A phenylalanine, set in a helix just past a short loop, is the most distinctive residue of this site on phage regulatory protein CII (CP76) from Betaproteobacteria. Around it, helices and loops present a mix of nonpolar, acidic and basic side chains.

Target sequence: MYQDQFEAIALAIADSGKPFKLVAAHVFPDMKPASAYARLKACCSAAGDQRLSLGHLLMLMQFCERYDPLYFLCDELGLRRPRKREPDDEHEDEAVKLVEVINQAADTMNRAVRAMEQLKVRGGIRAVA

Starting nanobody (VHH): EVQLVESGGGLVQPGGSLRLSCAASGFIDIGAEYSWVRQAPGKGLEWIGRILFEINTYYNPSLESLVTISRDNSKNTLYLQMNSLRAEDTATYYCARNDPGASLNPPSFRYWGQGTTVTVSS

Modelled complex:
Amino acid sequence: MYQDQFEAIALAIADSGKPFKLVAAHVFPDMKPASAYARLKACCSAAGDQRLSLGHLLMLMQFCERYDPLYFLCDELGLRRPRKREPDDEHEDEAVKLVEVINQAADTMNRAVRAMEQLKVRGGIRAVA
Amino acid sequence: EVQLVESGGGLVQPGGSLRLSCAASGFIDIGAEYSWVRQAPGKGLEWIGRILFEINTYYNPSLESLVTISRDNSKNTLYLQMNSLRAEDTATYYCARNDPGASLNPPSFRYWGQGTTVTVSS
């Protein structure tokens, strides 16, 4: 279990096997490499006030092939952690029910991240087919 | 090759304080995770805490009030500050670095130092 969102993001990068510099370049492709590096470093710091947008967080998870930030959100919201979709996960019965849960993961993540951001601001995470 | 060397262990009186050091050499990426781990005589490994991105620290909740992890970026050196030491804190203290691409639950550490021994005794 992750202690906070910054641990989850940091561990996703640390455990990816990819250099931080390369991750930064992929997350911020429109920035110069030094600027992308500095920005990702700032977004990973608990002490600062810079944060990743949802879109940048998605790019980070896609590139790192790690889903620690999604798992953090699921843990905080009392949701079951989804598993990665497999090409042959479209089996009948129980597989169909599981695919529905997995296909809702992105919707759940978007709602959870938005809810967490609203609570913070207000004071107050290969698919039925 | 990554190398980790702990130092600063020794004999300390109960209630005392001690700062351990871990010098890291070899390939160092800002994204790498470093942990402090200890092993009391005849006991298993106990995770103390970790540092990520030079400043983000996370602790074993049972030890959080007793320890502080920090890093000197100019020296590639990690520190473990321990306060109000008791006999139960007698152990060999290790710094460790995770294996990139490994799960951290449970922790999987590829690179270990030789350890430094702390003895808390009158």

All structures and binding effects here are computed rather than measured, and may be mistaken. Numbering runs sequentially along each chain, not by an antibody scheme, and every replacement is in the binder.

The first candidate is p.Glu33Tyr + p.Gly101Thr, in CDR1 and CDR3. The starting design has no reliable placement on the target, so neither old residue has assignable contacts. The pair ranks better and becomes the running best. Tyr33 lies against target Leu11, Ala14 and Asp15 and hydrogen-bonds to Asp15, while Thr101 only grazes target Gly17. A ring with a hydroxyl plausibly suits this partly nonpolar, partly acidic patch better than a carboxylate, though neither replacement is tested alone.

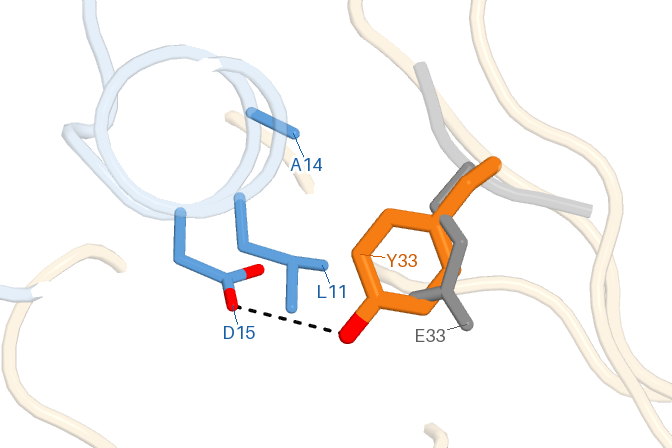
Replacement p.Glu33Tyr beside target Leu11, Ala14 and Asp15, with the old side chain gray, the new one orange and target residues blue. Dashes in these pictures mark polar contacts in a single prediction; some don't hold up in repeat predictions, and the text doesn't count them.

Next comes p.Leu52Phe + p.Ser103Arg. Leu52, in CDR2, rests on target Glu7 and Ala10, and Ser103, in CDR3, on target Ser16. This candidate ranks better, and both replacements are kept. Phe52 also reaches target Leu11, whereas Arg103 sits near the like charge of target Lys18, and binder Phe53 loses touch with target Ala10, Phe20 and Cys44. Broader coverage of the helix may outweigh those costs, but the credit cannot be divided.

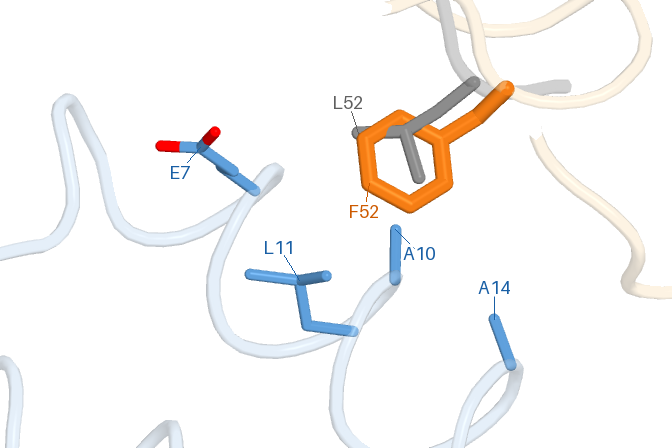
Replacement p.Leu52Phe with target Glu7, Ala10, Leu11 and Ala14.

In p.Ile30Val + p.Asn98Ile, the outgoing CDR1 isoleucine touches target Phe20 and Tyr37, and the CDR3 asparagine hydrogen-bonds to the target's Asp15 and Ala14 backbone. The result ranks far worse, with no dependable docking arrangement. Isoleucine's side chain cannot make the asparagine's bonds, a likely cause, although shortening residue 30 may contribute.

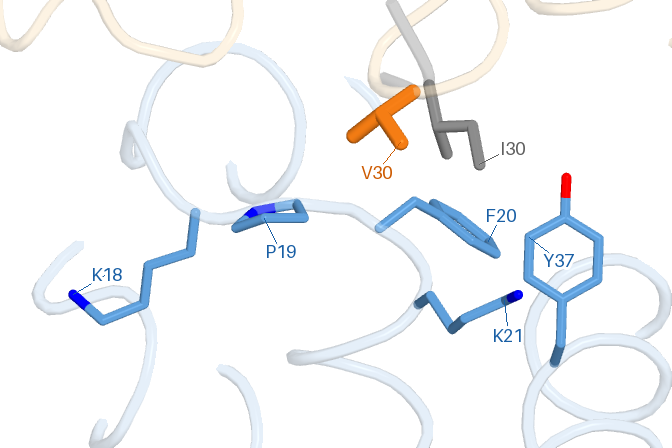
Replacement p.Ile30Val near target Pro19, Phe20, Lys21 and Tyr37.

The single replacement p.Arg103Tyr changes the arginine lying close to target Lys18. It ranks about the same, so Arg103 stays. The tyrosine brushes target Asp15, and binder Phe53 regains contact with target Phe20 and Cys44. The neighbouring positive charges therefore seem to be no great burden.

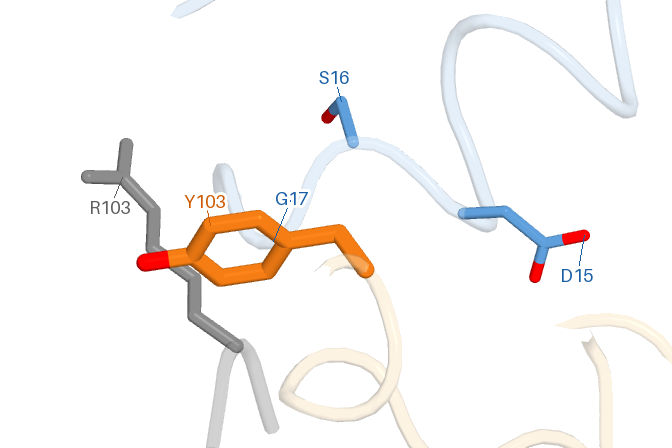
Replacement p.Arg103Tyr with target Asp15, Ser16 and Gly17, the old binder laid onto the new pose.

Candidate p.Tyr33Lys exchanges the ring that covers target Leu11 and Ala14 and bonds to target Asp15. It ranks far worse, and the binder can no longer be placed with confidence. Lysine could in principle pair with the aspartate, so opposite charge apparently cannot substitute for the tyrosine's broad face and hydroxyl.

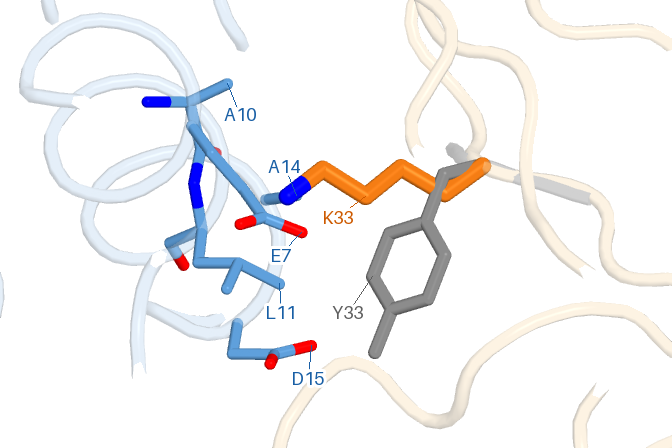
Replacement p.Tyr33Lys, laid onto the earlier design's pose, with target Leu11, Ala14 and Asp15.

Two CDR2 residues change in p.Phe53Val + p.Asn56Ser. Phe53 leans on target Lys41, and Asn56 hydrogen-bonds to the backbone of target Cys44 and Ala46. Ranking better, this candidate takes over as the running best. Val53 makes no lasting contact, and Ser56 just reaches target Cys44. The contacts do not explain the gain; perhaps smaller side chains let the loop settle more easily.

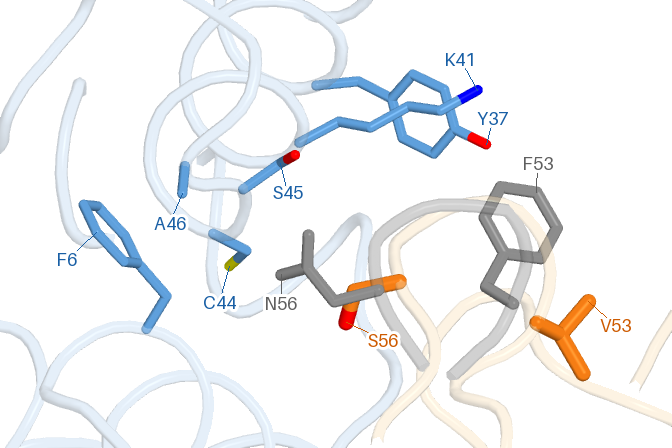
Replacements p.Phe53Val + p.Asn56Ser with target Lys41, Cys44, Ser45 and Ala46.

In CDR1, p.Asp29Phe + p.Gly31Val alters an aspartate bonded to the backbone of target Phe20 and a glycine lightly touching target Ala14 and Phe20. The candidate ranks far worse and yields no trustworthy complex. Losing the hydrogen bond, crowding the glycine's space or restricting the loop could each be responsible.

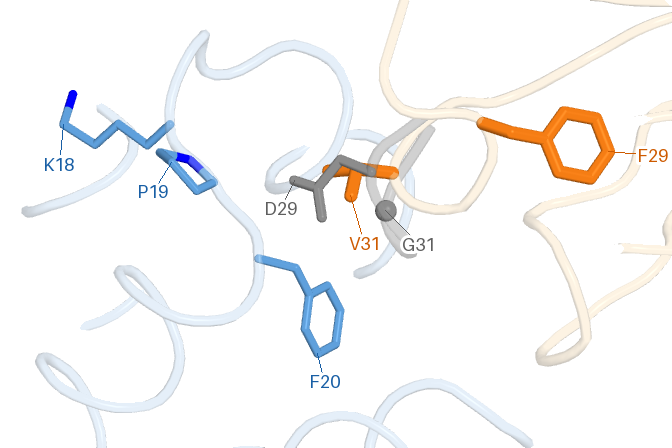
Replacements p.Asp29Phe + p.Gly31Val, laid onto the earlier design's pose, with target Lys18, Pro19 and Phe20.

With p.Phe52Val + p.Asn98Leu, the residues exchanged are the ring on target Glu7, Ala10 and Leu11 and the amide bonded to target Ala14 and Asp15. Together they rank far worse, leaving the binder's position uncertain. Valine probably covers less of the helix and leucine offers no side-chain hydrogen bond; either loss might suffice.

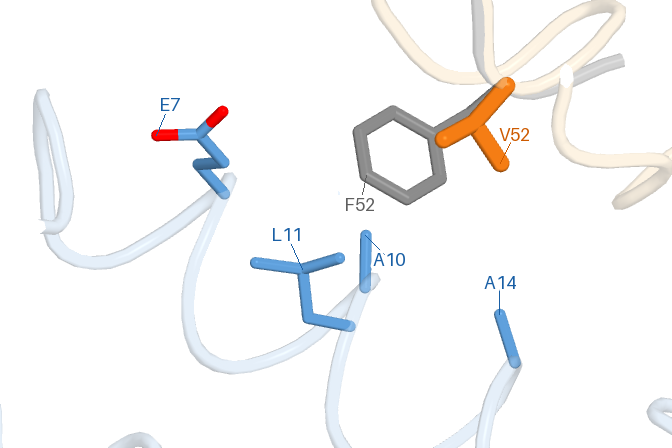
Replacement p.Phe52Val, laid onto the earlier design's pose, with target Glu7, Ala10, Leu11 and Ala14.

Candidate p.Asp29Phe + p.Asn98Trp puts aromatic rings where Asp29 bonds to the target's Phe20 backbone and Asn98 to its Ala14 backbone and Asp15. It too ranks far worse, with no credible pose to inspect. Bulky rings presumably fit these polar contacts poorly, but neither position has been changed on its own.

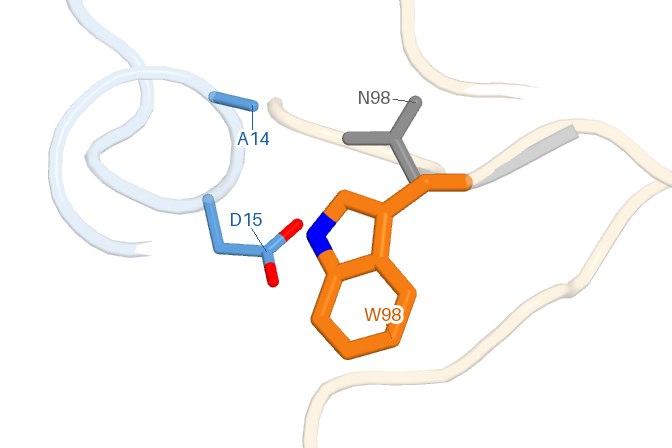
Replacement p.Asn98Trp, laid onto the earlier design's pose, with target Ala14 and Asp15.

The replacement p.Ile30Asp introduces a charge where isoleucine nestles against target Phe20, Tyr37 and Lys41. It ranks better and is carried forward. The binder shifts: Asp30 still touches target Phe20 and now hydrogen-bonds to its backbone, while binder Ile55 meets target Lys41. Backbone NH groups at the start of a helix often lack partners, which may make a short carboxylate a good match here.

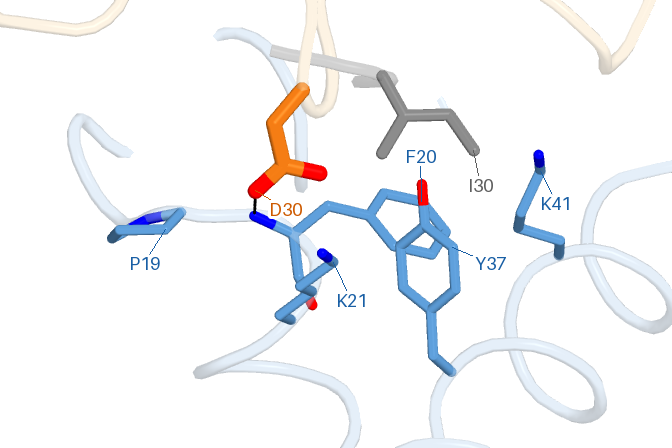
Replacement p.Ile30Asp among target Pro19, Phe20, Lys21, Tyr37 and Lys41.

Then p.Asp30Thr + p.Tyr33Asn changes both that aspartate on target Phe20 and the tyrosine on target Leu11, Ala14 and Asp15. Against the new running best it ranks far worse. In an altered pose, Thr30 touches target Pro19, and Asn33 keeps a bond to target Asp15 without the ring's packing. Some contacts form elsewhere, but binder Glu54 loses its salt bridge to target Lys41, and binder Asn98 its bond to target Ala14. A hydrogen bond alone may be too little at position 33, though the threonine could share the blame.

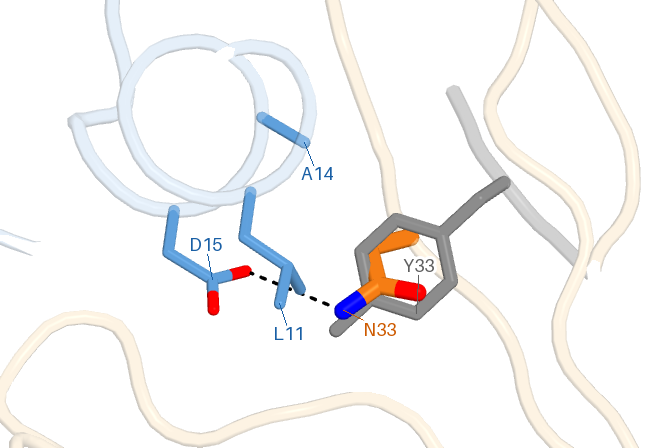
Replacement p.Tyr33Asn with target Leu11, Ala14 and Asp15.

Two tyrosines change in p.Tyr33Ala + p.Tyr58Ser. Tyr33 covers target Leu11, Ala14 and Asp15; Tyr58, in CDR2, lies along target Gln3, Asp4 and Glu7, bonding to Asp4 and the Glu7 backbone. This pair ranks far worse. Ala33 scarcely reaches target Ala14, and Ser58 makes only a hydrogen bond to target Glu7. The binder moves, gaining some packing but again losing the Glu54 salt bridge and the Asn98 bond. The rings likely help hold its orientation, in shares that remain unknown.

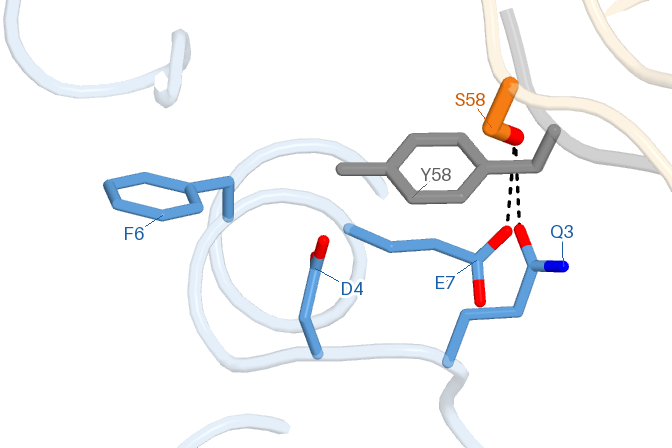
Replacement p.Tyr58Ser with target Gln3, Asp4, Phe6 and Glu7.

Candidate p.Asp30Met puts a flexible nonpolar chain in place of the aspartate bonded to the target's Phe20 backbone. It ranks worse. Met30 contacts target Phe20, Tyr37 and Lys41, as isoleucine did, and the pose changes, taking binder Ile55 off Lys41. The backbone bond appears to be worth more here than wider packing.

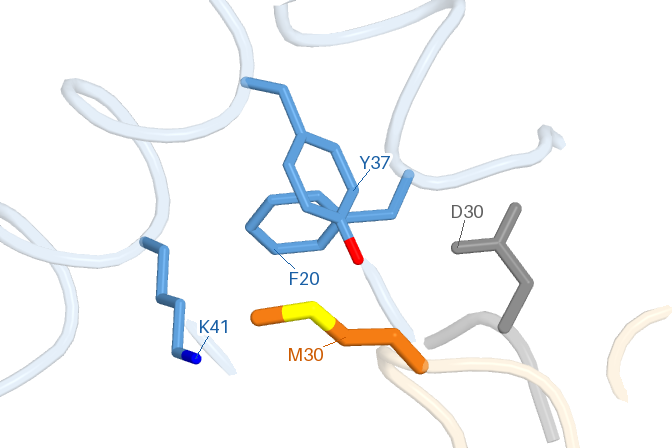
Replacement p.Asp30Met with target Phe20, Tyr37 and Lys41, the old binder laid onto the new pose.

In p.Phe52Tyr + p.Pro100Met, the old phenylalanine sits on target Glu7, Ala10 and Leu11, and the CDR3 proline shares a backbone-to-backbone hydrogen bond with target Gly17. The combination ranks far worse. Tyr52 adds a bond to target Glu7 and contact with target Ala14, but Met100 has no stable partner, and the repositioned binder's Tyr33 lets go of target Asp15. Proline may have held CDR3 in shape, or the new hydroxyl may pull the binder out of register.

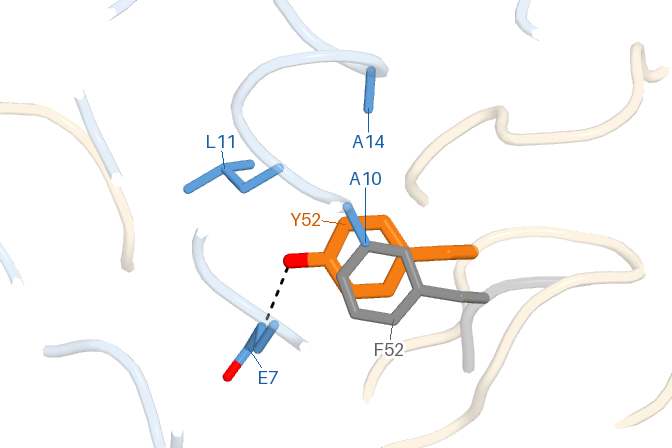
Replacement p.Phe52Tyr with target Glu7, Ala10, Leu11 and Ala14.

With p.Asp30Asn, a neutral amide of similar size takes the place of the carboxylate that touches and bonds to target Phe20. This candidate ranks worse, and Asn30 holds no consistent contact with the target. Since the shape changes little, the charge itself probably matters.

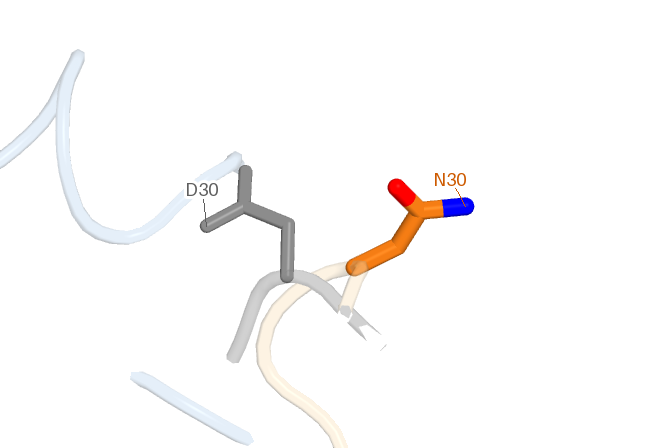
Replacement p.Asp30Asn, the old binder laid onto the new pose, with no target residue close enough to be drawn.

The overall best carries p.Ile30Asp + p.Glu33Tyr + p.Leu52Phe + p.Phe53Val + p.Asn56Ser + p.Gly101Thr + p.Ser103Arg. It ranks far better than the start, and its interface is predicted with moderate confidence.

Final sequence: EVQLVESGGGLVQPGGSLRLSCAASGFIDDGAYYSWVRQAPGKGLEWIGRIFVEISTYYNPSLESLVTISRDNSKNTLYLQMNSLRAEDTATYYCARNDPTARLNPPSFRYWGQGTTVTVSS

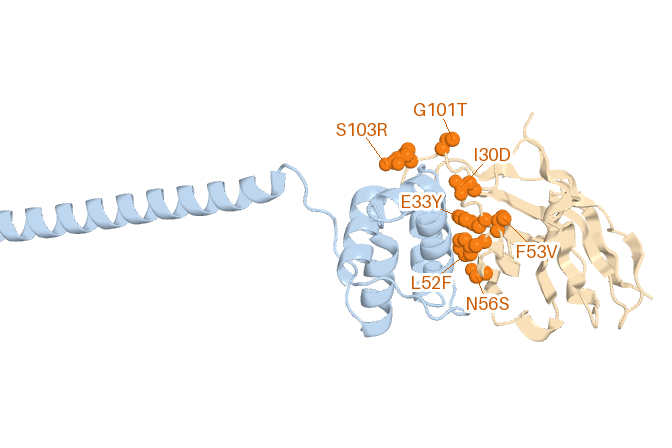
The whole final complex, target pale blue and binder pale orange, with side chains that differ from the start as orange spheres.

The predictions favor aromatic binder residues along the target's stretch from Gln3 to Asp15: Tyr33 over target Leu11, Ala14 and Asp15, Phe52 over target Glu7, Ala10 and Leu11, and Tyr58 over target Gln3, Asp4 and Glu7. They also favor binder residues that bond to the target's backbone: Asp30 to Phe20, Asn98 to Ala14, and Pro100, through its own backbone, to Gly17. Modelled salt bridges join binder Arg50, Glu54 and Arg103 to target Glu7, Lys41 and Glu65 respectively, although position 103 tolerated tyrosine in an earlier background. Smaller residues at binder positions 53 and 56 are favored as a pair.

Single replacements support Tyr33 and Asp30 most directly, arguing against lysine at 33 and against isoleucine, methionine or asparagine at 30. On the less specific evidence of paired replacements, the predictions also discourage shrinking the three aromatics, putting hydrophobic residues at binder position 98, adding bulk at 29 and 31, and combining Tyr52 with the loss of Pro100.